User: The target is a TetR family transcriptional regulator C-terminal domain-containing protein from Streptomyces: MAHYLAGAVDDDRDTCIARYELFLEVARRPHLRPALDAWGDAQRRAFAVELAAAGADDPEGDAAHLLTLLNGLILEQLAAPEPDFERTRLRPAIERYLVGPGSGGAM
The starting design is a 93-residue minibinder: RRIKRKNVRRLFSNLLAKMAVVQYGFKKVRRRVRSKSESSDDDGDSDDSIDEILEEILKEFAEDVEALVAAPEDFDDFEEVLFAAGRIVRDRR
Where do they meet?

Reply: Binder helix 1 runs from target Leu98 past Phe47 and Leu70 to Thr15, while helix 2 lies along target Arg29, Leu32 and Trp39. All structures and binding outcomes here are predictions, with no experiments behind them. Each mutant is compared with the parent sequence, the best design so far. Changed residues are the binder's, and the partners they touch are the target's.

User: What does p.Leu15Gln + p.Leu16Ile + p.Met19Phe + p.Arg30Gln do? Leu15 touches target Phe47 and Glu50, Leu16 Ala2 and Leu5, Met19 Phe47 and Leu70, and Arg30 Ala18.

Reply: Predicted affinity falls, and the mutant cannot be placed reliably. Polar glutamine and rigid phenylalanine may fit poorly around target Phe47.

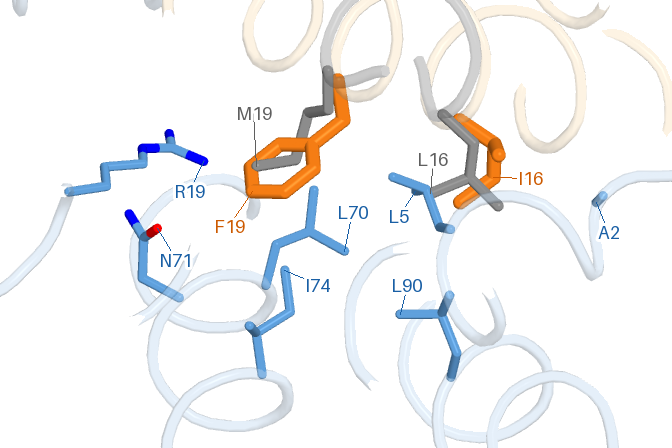
p.Met19Phe and p.Leu16Ile near target Leu5 and Leu70, with old side chains gray, new ones orange and target residues blue. Throughout, dashed lines are the polar contacts of just the one model drawn; the discussion ignores those that don't recur across predictions.

User: And p.Arg5Lys + p.Val22Lys + p.Asp51Glu + p.Glu66Asp? Arg5 grazes target Glu95 and Val99, Val22 meets Trp39, Asp51 engages Arg29 and His31, and Glu66 pairs with Arg45.

Reply: This is a predicted loss, with no trustworthy binding position. Lys22 may bring a costly charge into the hydrophobic contact with target Trp39.

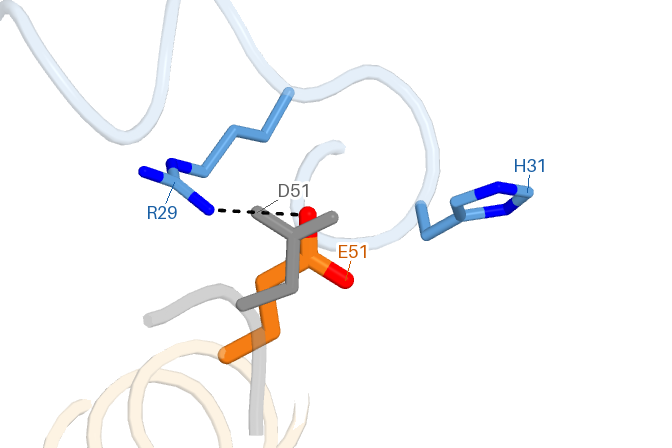
p.Asp51Glu with target Arg29 and His31.

User: How about p.Arg5His + p.Val8Ile + p.Arg30His + p.Phe78Tyr? Besides the two arginines, this replaces Val8, against target Glu95, Leu98 and Val99, and Phe78, against Met1.

Reply: Predicted affinity holds steady. Ile8 keeps target Leu98 and Val99, His5 meets Val99, and His30 and Tyr78 retain their partners, suggesting tolerant positions.

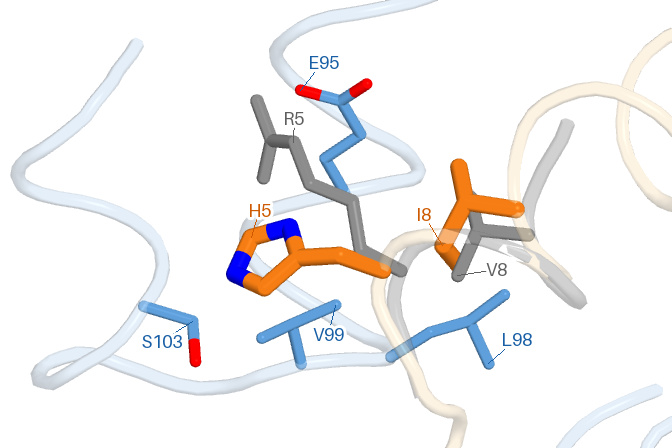
p.Val8Ile and p.Arg5His beside target Glu95, Leu98 and Val99.

User: What about p.Arg9Asp + p.Gln23His? Arg9 has no stable partner; Gln23 touches target Cys16 and hydrogen-bonds to Arg19.

Reply: This is expected to be a stronger binder, and becomes the parent sequence. Asp9 forms a salt bridge with target Arg91. His23 nestles among Ala8, Asp12, Thr15 and Cys16, hydrogen-bonding to Asp12. Either the charge reversal or the ring's broader fit could be responsible.

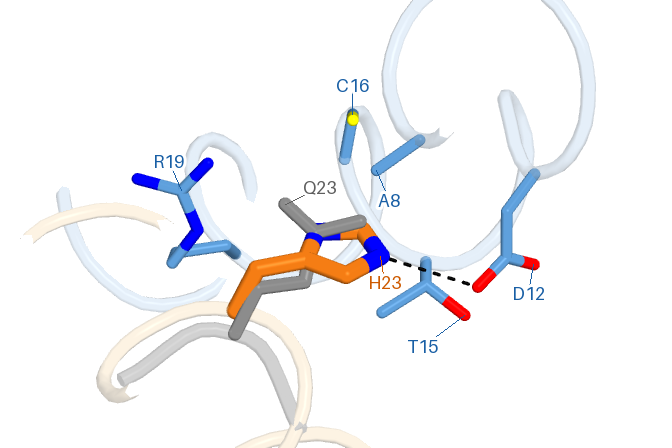
p.Gln23His among target Ala8, Asp12, Thr15, Cys16 and Arg19.

User: In p.Arg1Gly + p.Phe78Pro, Arg1 starts against target Val99, and Phe78 against Met1 and Tyr4. What happens?

Reply: The prediction hardly moves. Gly1 has no lasting contact and Pro78 keeps only Tyr4, so both large side chains seem dispensable.

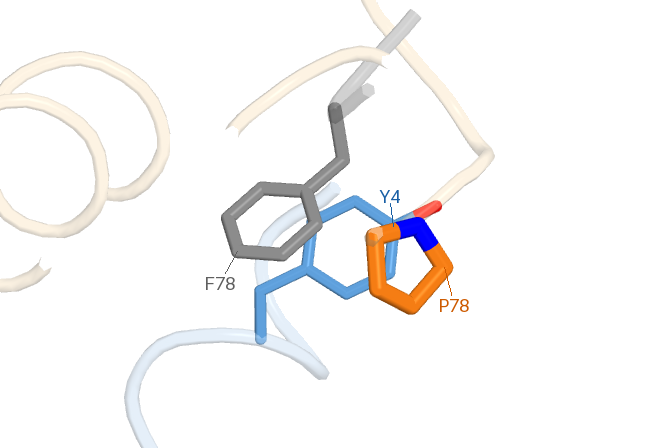
p.Phe78Pro beside target Tyr4, with the old binder overlaid on the new pose.

User: And p.Arg1Asn + p.Ile3Val + p.Glu55Asp + p.Glu79Phe? Arg1 meets target Val99, Ile3 Ala54, Ala56 and Leu98, and Glu55 Leu32; Glu79 skims Met1.

Reply: Binding is expected to stay about level. Asn1, Val3 and Asp55 keep those partners, while Phe79 finds none. Val3 also preserves a backbone hydrogen bond with target Leu98, which needs no particular side-chain atoms.

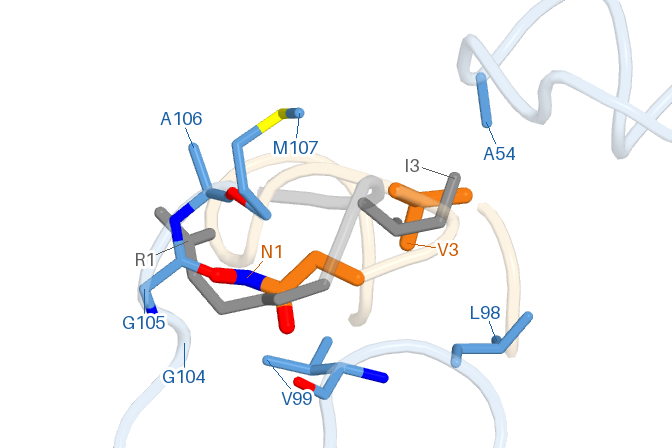
p.Ile3Val and p.Arg1Asn near target Ala54, Leu98 and Val99.

User: What of p.Phe26Leu + p.Glu55Gln? Phe26 sits among target Thr15, Ala18, Arg19 and Leu22, and Glu55 against Leu32.

Reply: The mutant is less likely to bind, by the model, and its placement is uncertain. Position 55 has already accepted aspartate, so suspicion falls on losing the flat ring that spans four target residues.

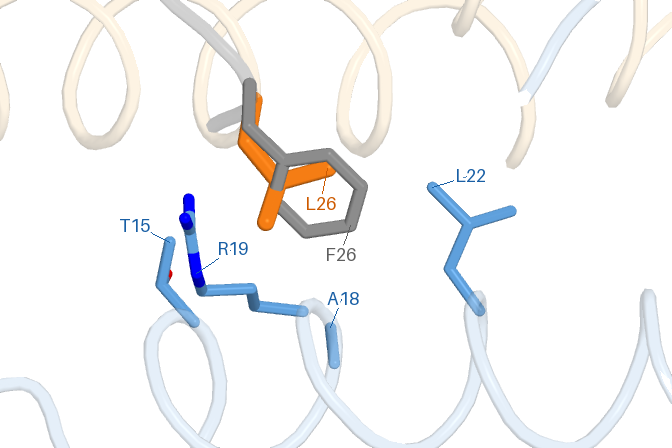
p.Phe26Leu among target Thr15, Ala18, Arg19 and Leu22.

User: Consider p.Ser13Gln + p.Arg30Val + p.Leu54Val + p.Glu55Asp. Ser13 is unpartnered, Arg30 touches target Ala18, Leu54 Leu22, Glu25, Arg29 and Leu32, and Glu55 Leu32.

Reply: There is no clear predicted difference. Val30 and Asp55 lose contact, and Val54 keeps only target Leu22 and Glu25. A hydrogen bond from Gln13 to the Ala2 backbone may compensate.

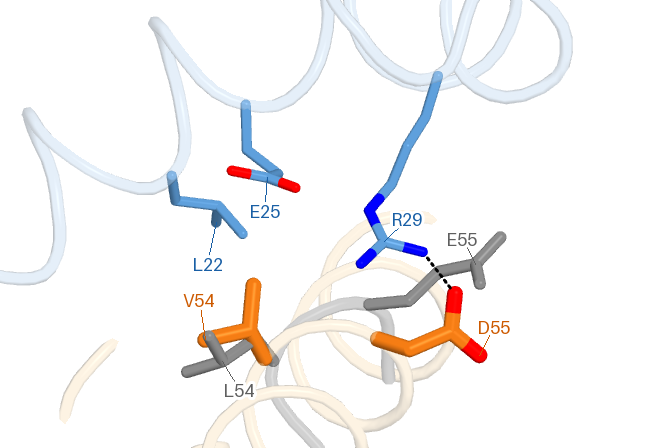
p.Leu54Val and p.Glu55Asp near target Leu22, Glu25 and Arg29, with the old binder overlaid on the new pose.

User: How does p.Arg1Gly + p.Phe12Tyr + p.Leu16Met + p.Val65Leu fare? Arg1 touches target Val99, Phe12 Glu86, Leu90, Arg91 and Ile94, Leu16 now Leu70 and Leu90, and Val65 Ala42.

Reply: Predicted affinity rises, and all four changes enter the parent sequence. Tyr12 hydrogen-bonds to target Glu86 while staying against Arg91 and Ile94. Met16 meets Ala2 and Leu70, Leu65 adds Gln43, and Gly1 only brushes Val99. The new hydroxyl and longer reach plausibly help, though neither is isolated.

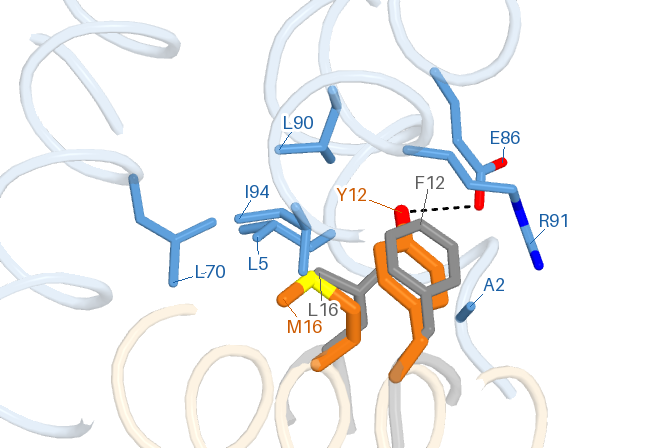
p.Phe12Tyr and p.Leu16Met near target Leu70, Glu86, Arg91 and Ile94.

User: And p.Ala20Tyr + p.Leu65Ile? Ala20 grazes target Tyr4; Leu65 rests on Ala42 and Gln43.

Reply: The model sees little difference. Tyr20 reaches target Leu5 and Ala8, and Ile65 trades Gln43 for Trp39. Binder Met19 and Phe26 each lose a partner, perhaps cancelling any benefit.

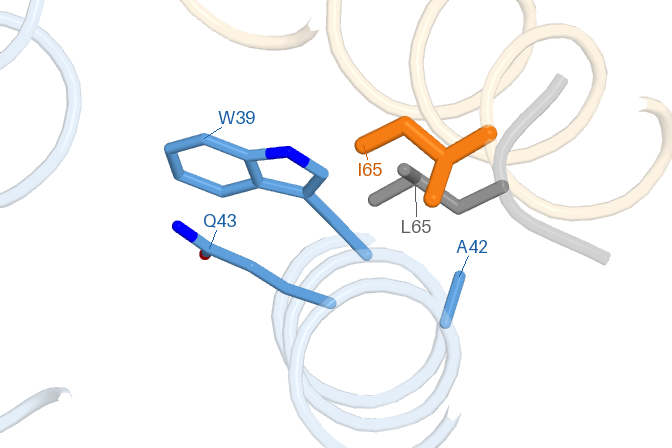
p.Leu65Ile beside target Trp39, Ala42 and Gln43.

User: What about p.Tyr24Gly + p.Asp51Thr + p.Glu55Ile + p.Leu58Met? Tyr24 skims target Tyr4 and Ala8, Asp51 bonds to Arg29 and His31, Glu55 meets Leu32, and Leu58 Leu22, Ala35 and Leu36.

Reply: Predicted binding is essentially unchanged. Gly24, Thr51 and Ile55 have no steady partners, and Met58, still hydrophobic, keeps only target Leu22. The contacts do not explain why so much loss is tolerated.

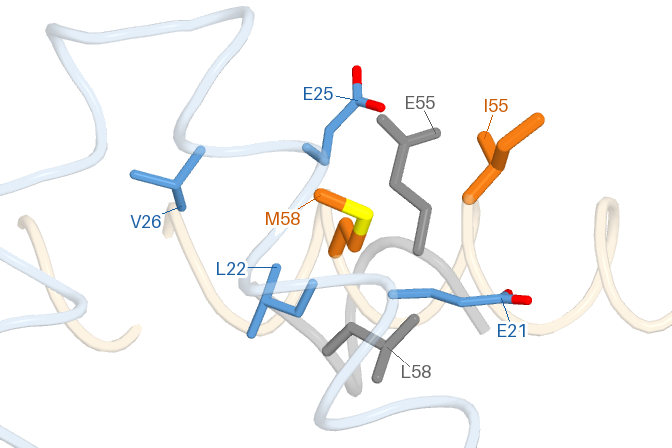
p.Leu58Met and p.Glu55Ile near target Leu22 and Glu25, with the old binder overlaid on the new pose.

User: Take p.Lys4Pro + p.Ala17Arg + p.Asp47Glu + p.Phe61Ala. Lys4 and Ala17 lack partners, Asp47 now just grazes target Arg29, and Phe61 lies on Trp39.

Reply: This gives a large predicted gain and becomes the parent sequence. Glu47 forms a salt bridge with target Arg29, Pro4 brushes Ala54, and Arg17 stays free. Ala61 still touches Trp39, which binder Phe26 now reaches too. Removing the bulky ring may let the helices settle around that tryptophan, though the changes share the credit.

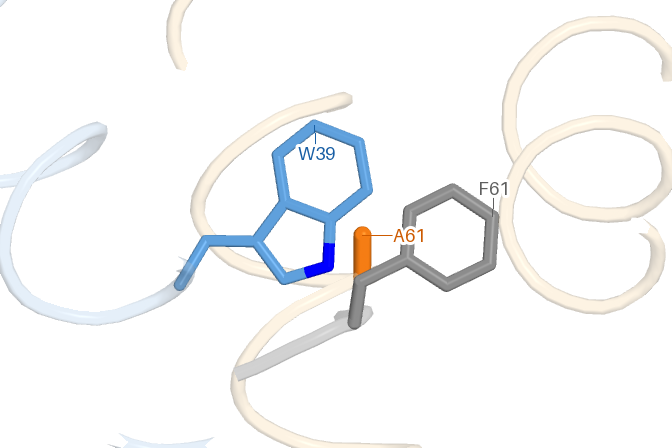
p.Phe61Ala against target Trp39.

User: And p.Arg30Lys + p.Leu58Lys + p.Glu66Ala + p.Val69Leu? Arg30 touches target Ala18, Leu58 Leu22, Ala35, Leu36 and Trp39, Glu66 Arg45, and Val69 Ala46.

Reply: Predicted affinity falls sharply. Lys30 and Leu69 keep their partners, but Lys58 retains only target Ala35, and the salt bridges from binder positions 47 and 66 vanish. A charge probably suits the hydrophobic patch at position 58 poorly.

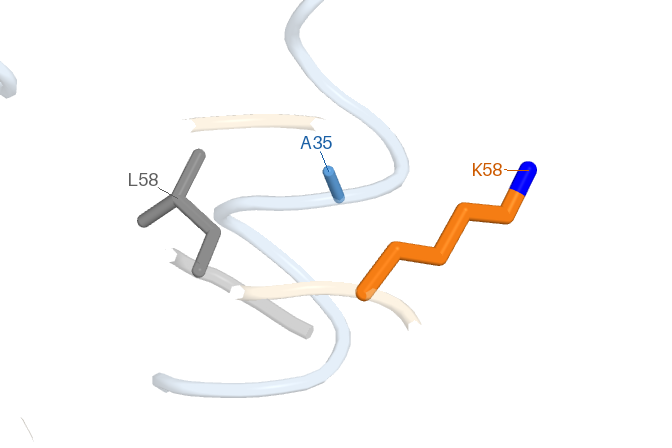
p.Leu58Lys beside target Ala35, with the old binder overlaid on the new pose.

User: What does p.Phe26Trp + p.Leu58Glu do? Both old residues touch target Leu22 and Trp39, alongside their other partners.

Reply: It is expected to be a much weaker binder. Trp26 loses target Thr15 and Ala18, and Glu58 keeps only Ala35. The patch seems to disfavor either charge, and the larger ring may also fit badly.

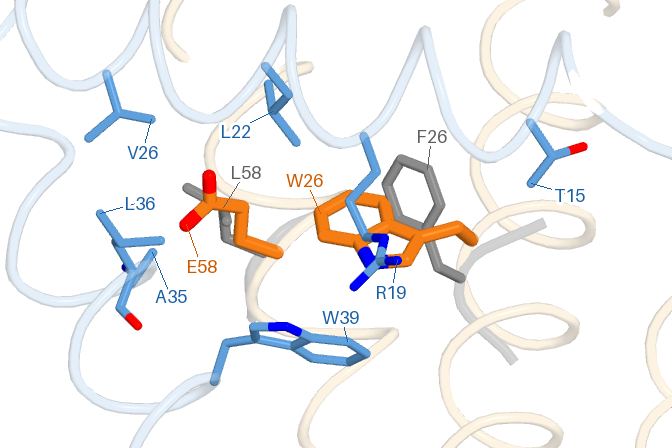
p.Phe26Trp and p.Leu58Glu near target Arg19, Leu22, Ala35 and Trp39.

User: How about p.Met19Glu + p.Arg87Tyr? Met19 lies among target Leu5, Phe47 and Leu70; Arg87 has no partner.

Reply: The predicted loss is large. Glu19 gains a salt bridge with target Arg19 and a hydrogen bond to Gln43, but loses Leu5 and Phe47. Tyr87 stays unpartnered, so the likely cause is burying a carboxylate, a cost those bonds apparently cannot repay.

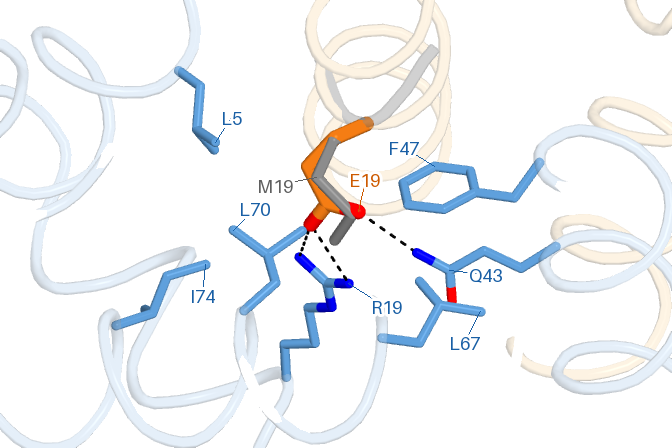
p.Met19Glu among target Leu5, Arg19, Gln43, Phe47 and Leu70.

User: And p.Glu47Asp + p.Leu54Ile + p.Glu55Lys + p.Ala61Val? Glu47 pairs with target Arg29, Leu54 touches Leu22, Glu25, Arg29 and Leu32, Glu55 Leu32, and Ala61 Trp39.

Reply: The combination is expected to hurt. Asp47 keeps the salt bridge and most contacts persist, but Ile54 loses target Arg29, and binder Phe26 loses Trp39. Val61 may crowd that tryptophan.

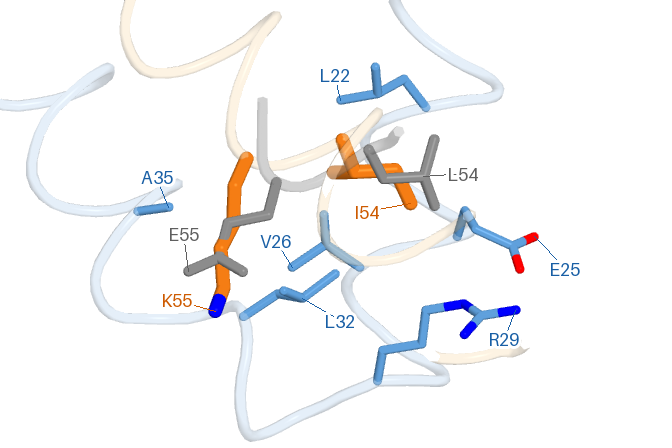
p.Leu54Ile and p.Glu55Lys near target Leu22, Glu25, Arg29 and Leu32.

User: What about p.Phe26Met + p.Glu47Gln + p.Ile50Ala + p.Val69His? Phe26 spans target Thr15 to Trp39, Glu47 and Ile50 engage Arg29, and Val69 meets Ala46.

Reply: By the model, this mutant is far less likely to bind. Met26 loses target Thr15, Gln47 and Ala50 scarcely reach Arg29, and His69 shifts to Arg45 and Val49. Losing both the ring and the salt bridge could account for it.

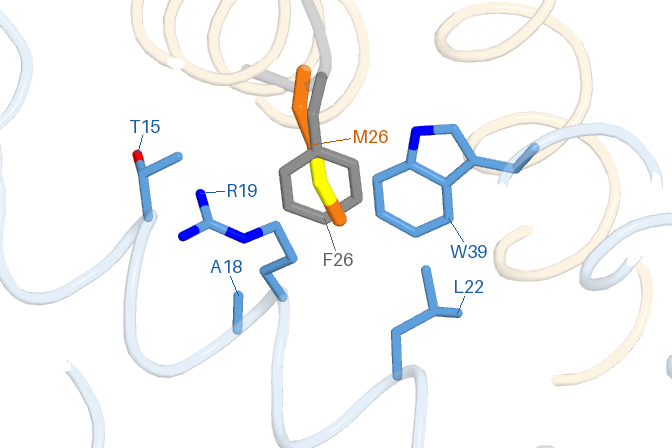
p.Phe26Met among target Thr15, Ala18, Arg19, Leu22 and Trp39.

User: Which design is best overall?

Reply: The parent sequence, which is expected to be a far stronger binder than the start: GRIPRKNVDRLYSNLMRKMAVVHYGFKKVRRRVRSKSESSDDDGDSEDSIDEILEEILKEAAEDLEALVAAPEDFDDFEEVLFAAGRIVRDRR

It carries p.Arg1Gly + p.Lys4Pro + p.Arg9Asp + p.Phe12Tyr + p.Leu16Met + p.Ala17Arg + p.Gln23His + p.Asp47Glu + p.Phe61Ala + p.Val65Leu.

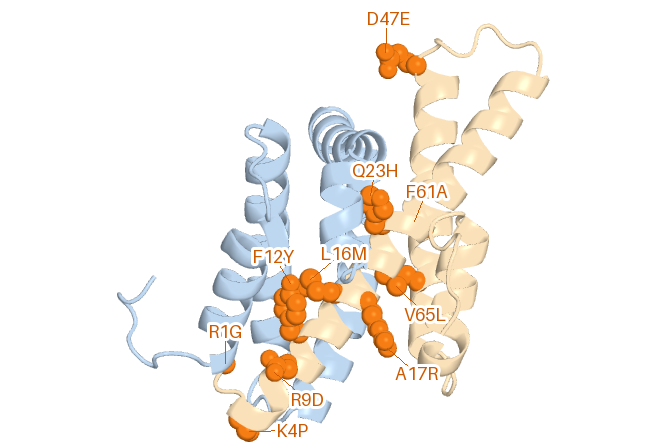
The final complex, target pale blue and binder pale orange, with side chains that differ from the start as orange spheres.

User: What does this target want from a binder?

Reply: The predictions favor a hydrophobic center: binder Met16 and Met19 against target Leu5 and Leu70, Leu15 against Phe47, and Val22, Phe26 and Leu58 around Trp39, with a small residue at 61. Around it, they favor binder Asp9 facing target Arg91, Tyr12 facing Glu86, His23 facing Asp12, and Glu47 facing Arg29. Binder positions 1, 30, 55 and 78 look permissive.

The predictions argue against charges at binder positions 19, 22 and 58, and against replacing Phe26, although those changes always come with others. Even a new salt bridge appears a poor trade for buried hydrophobic packing.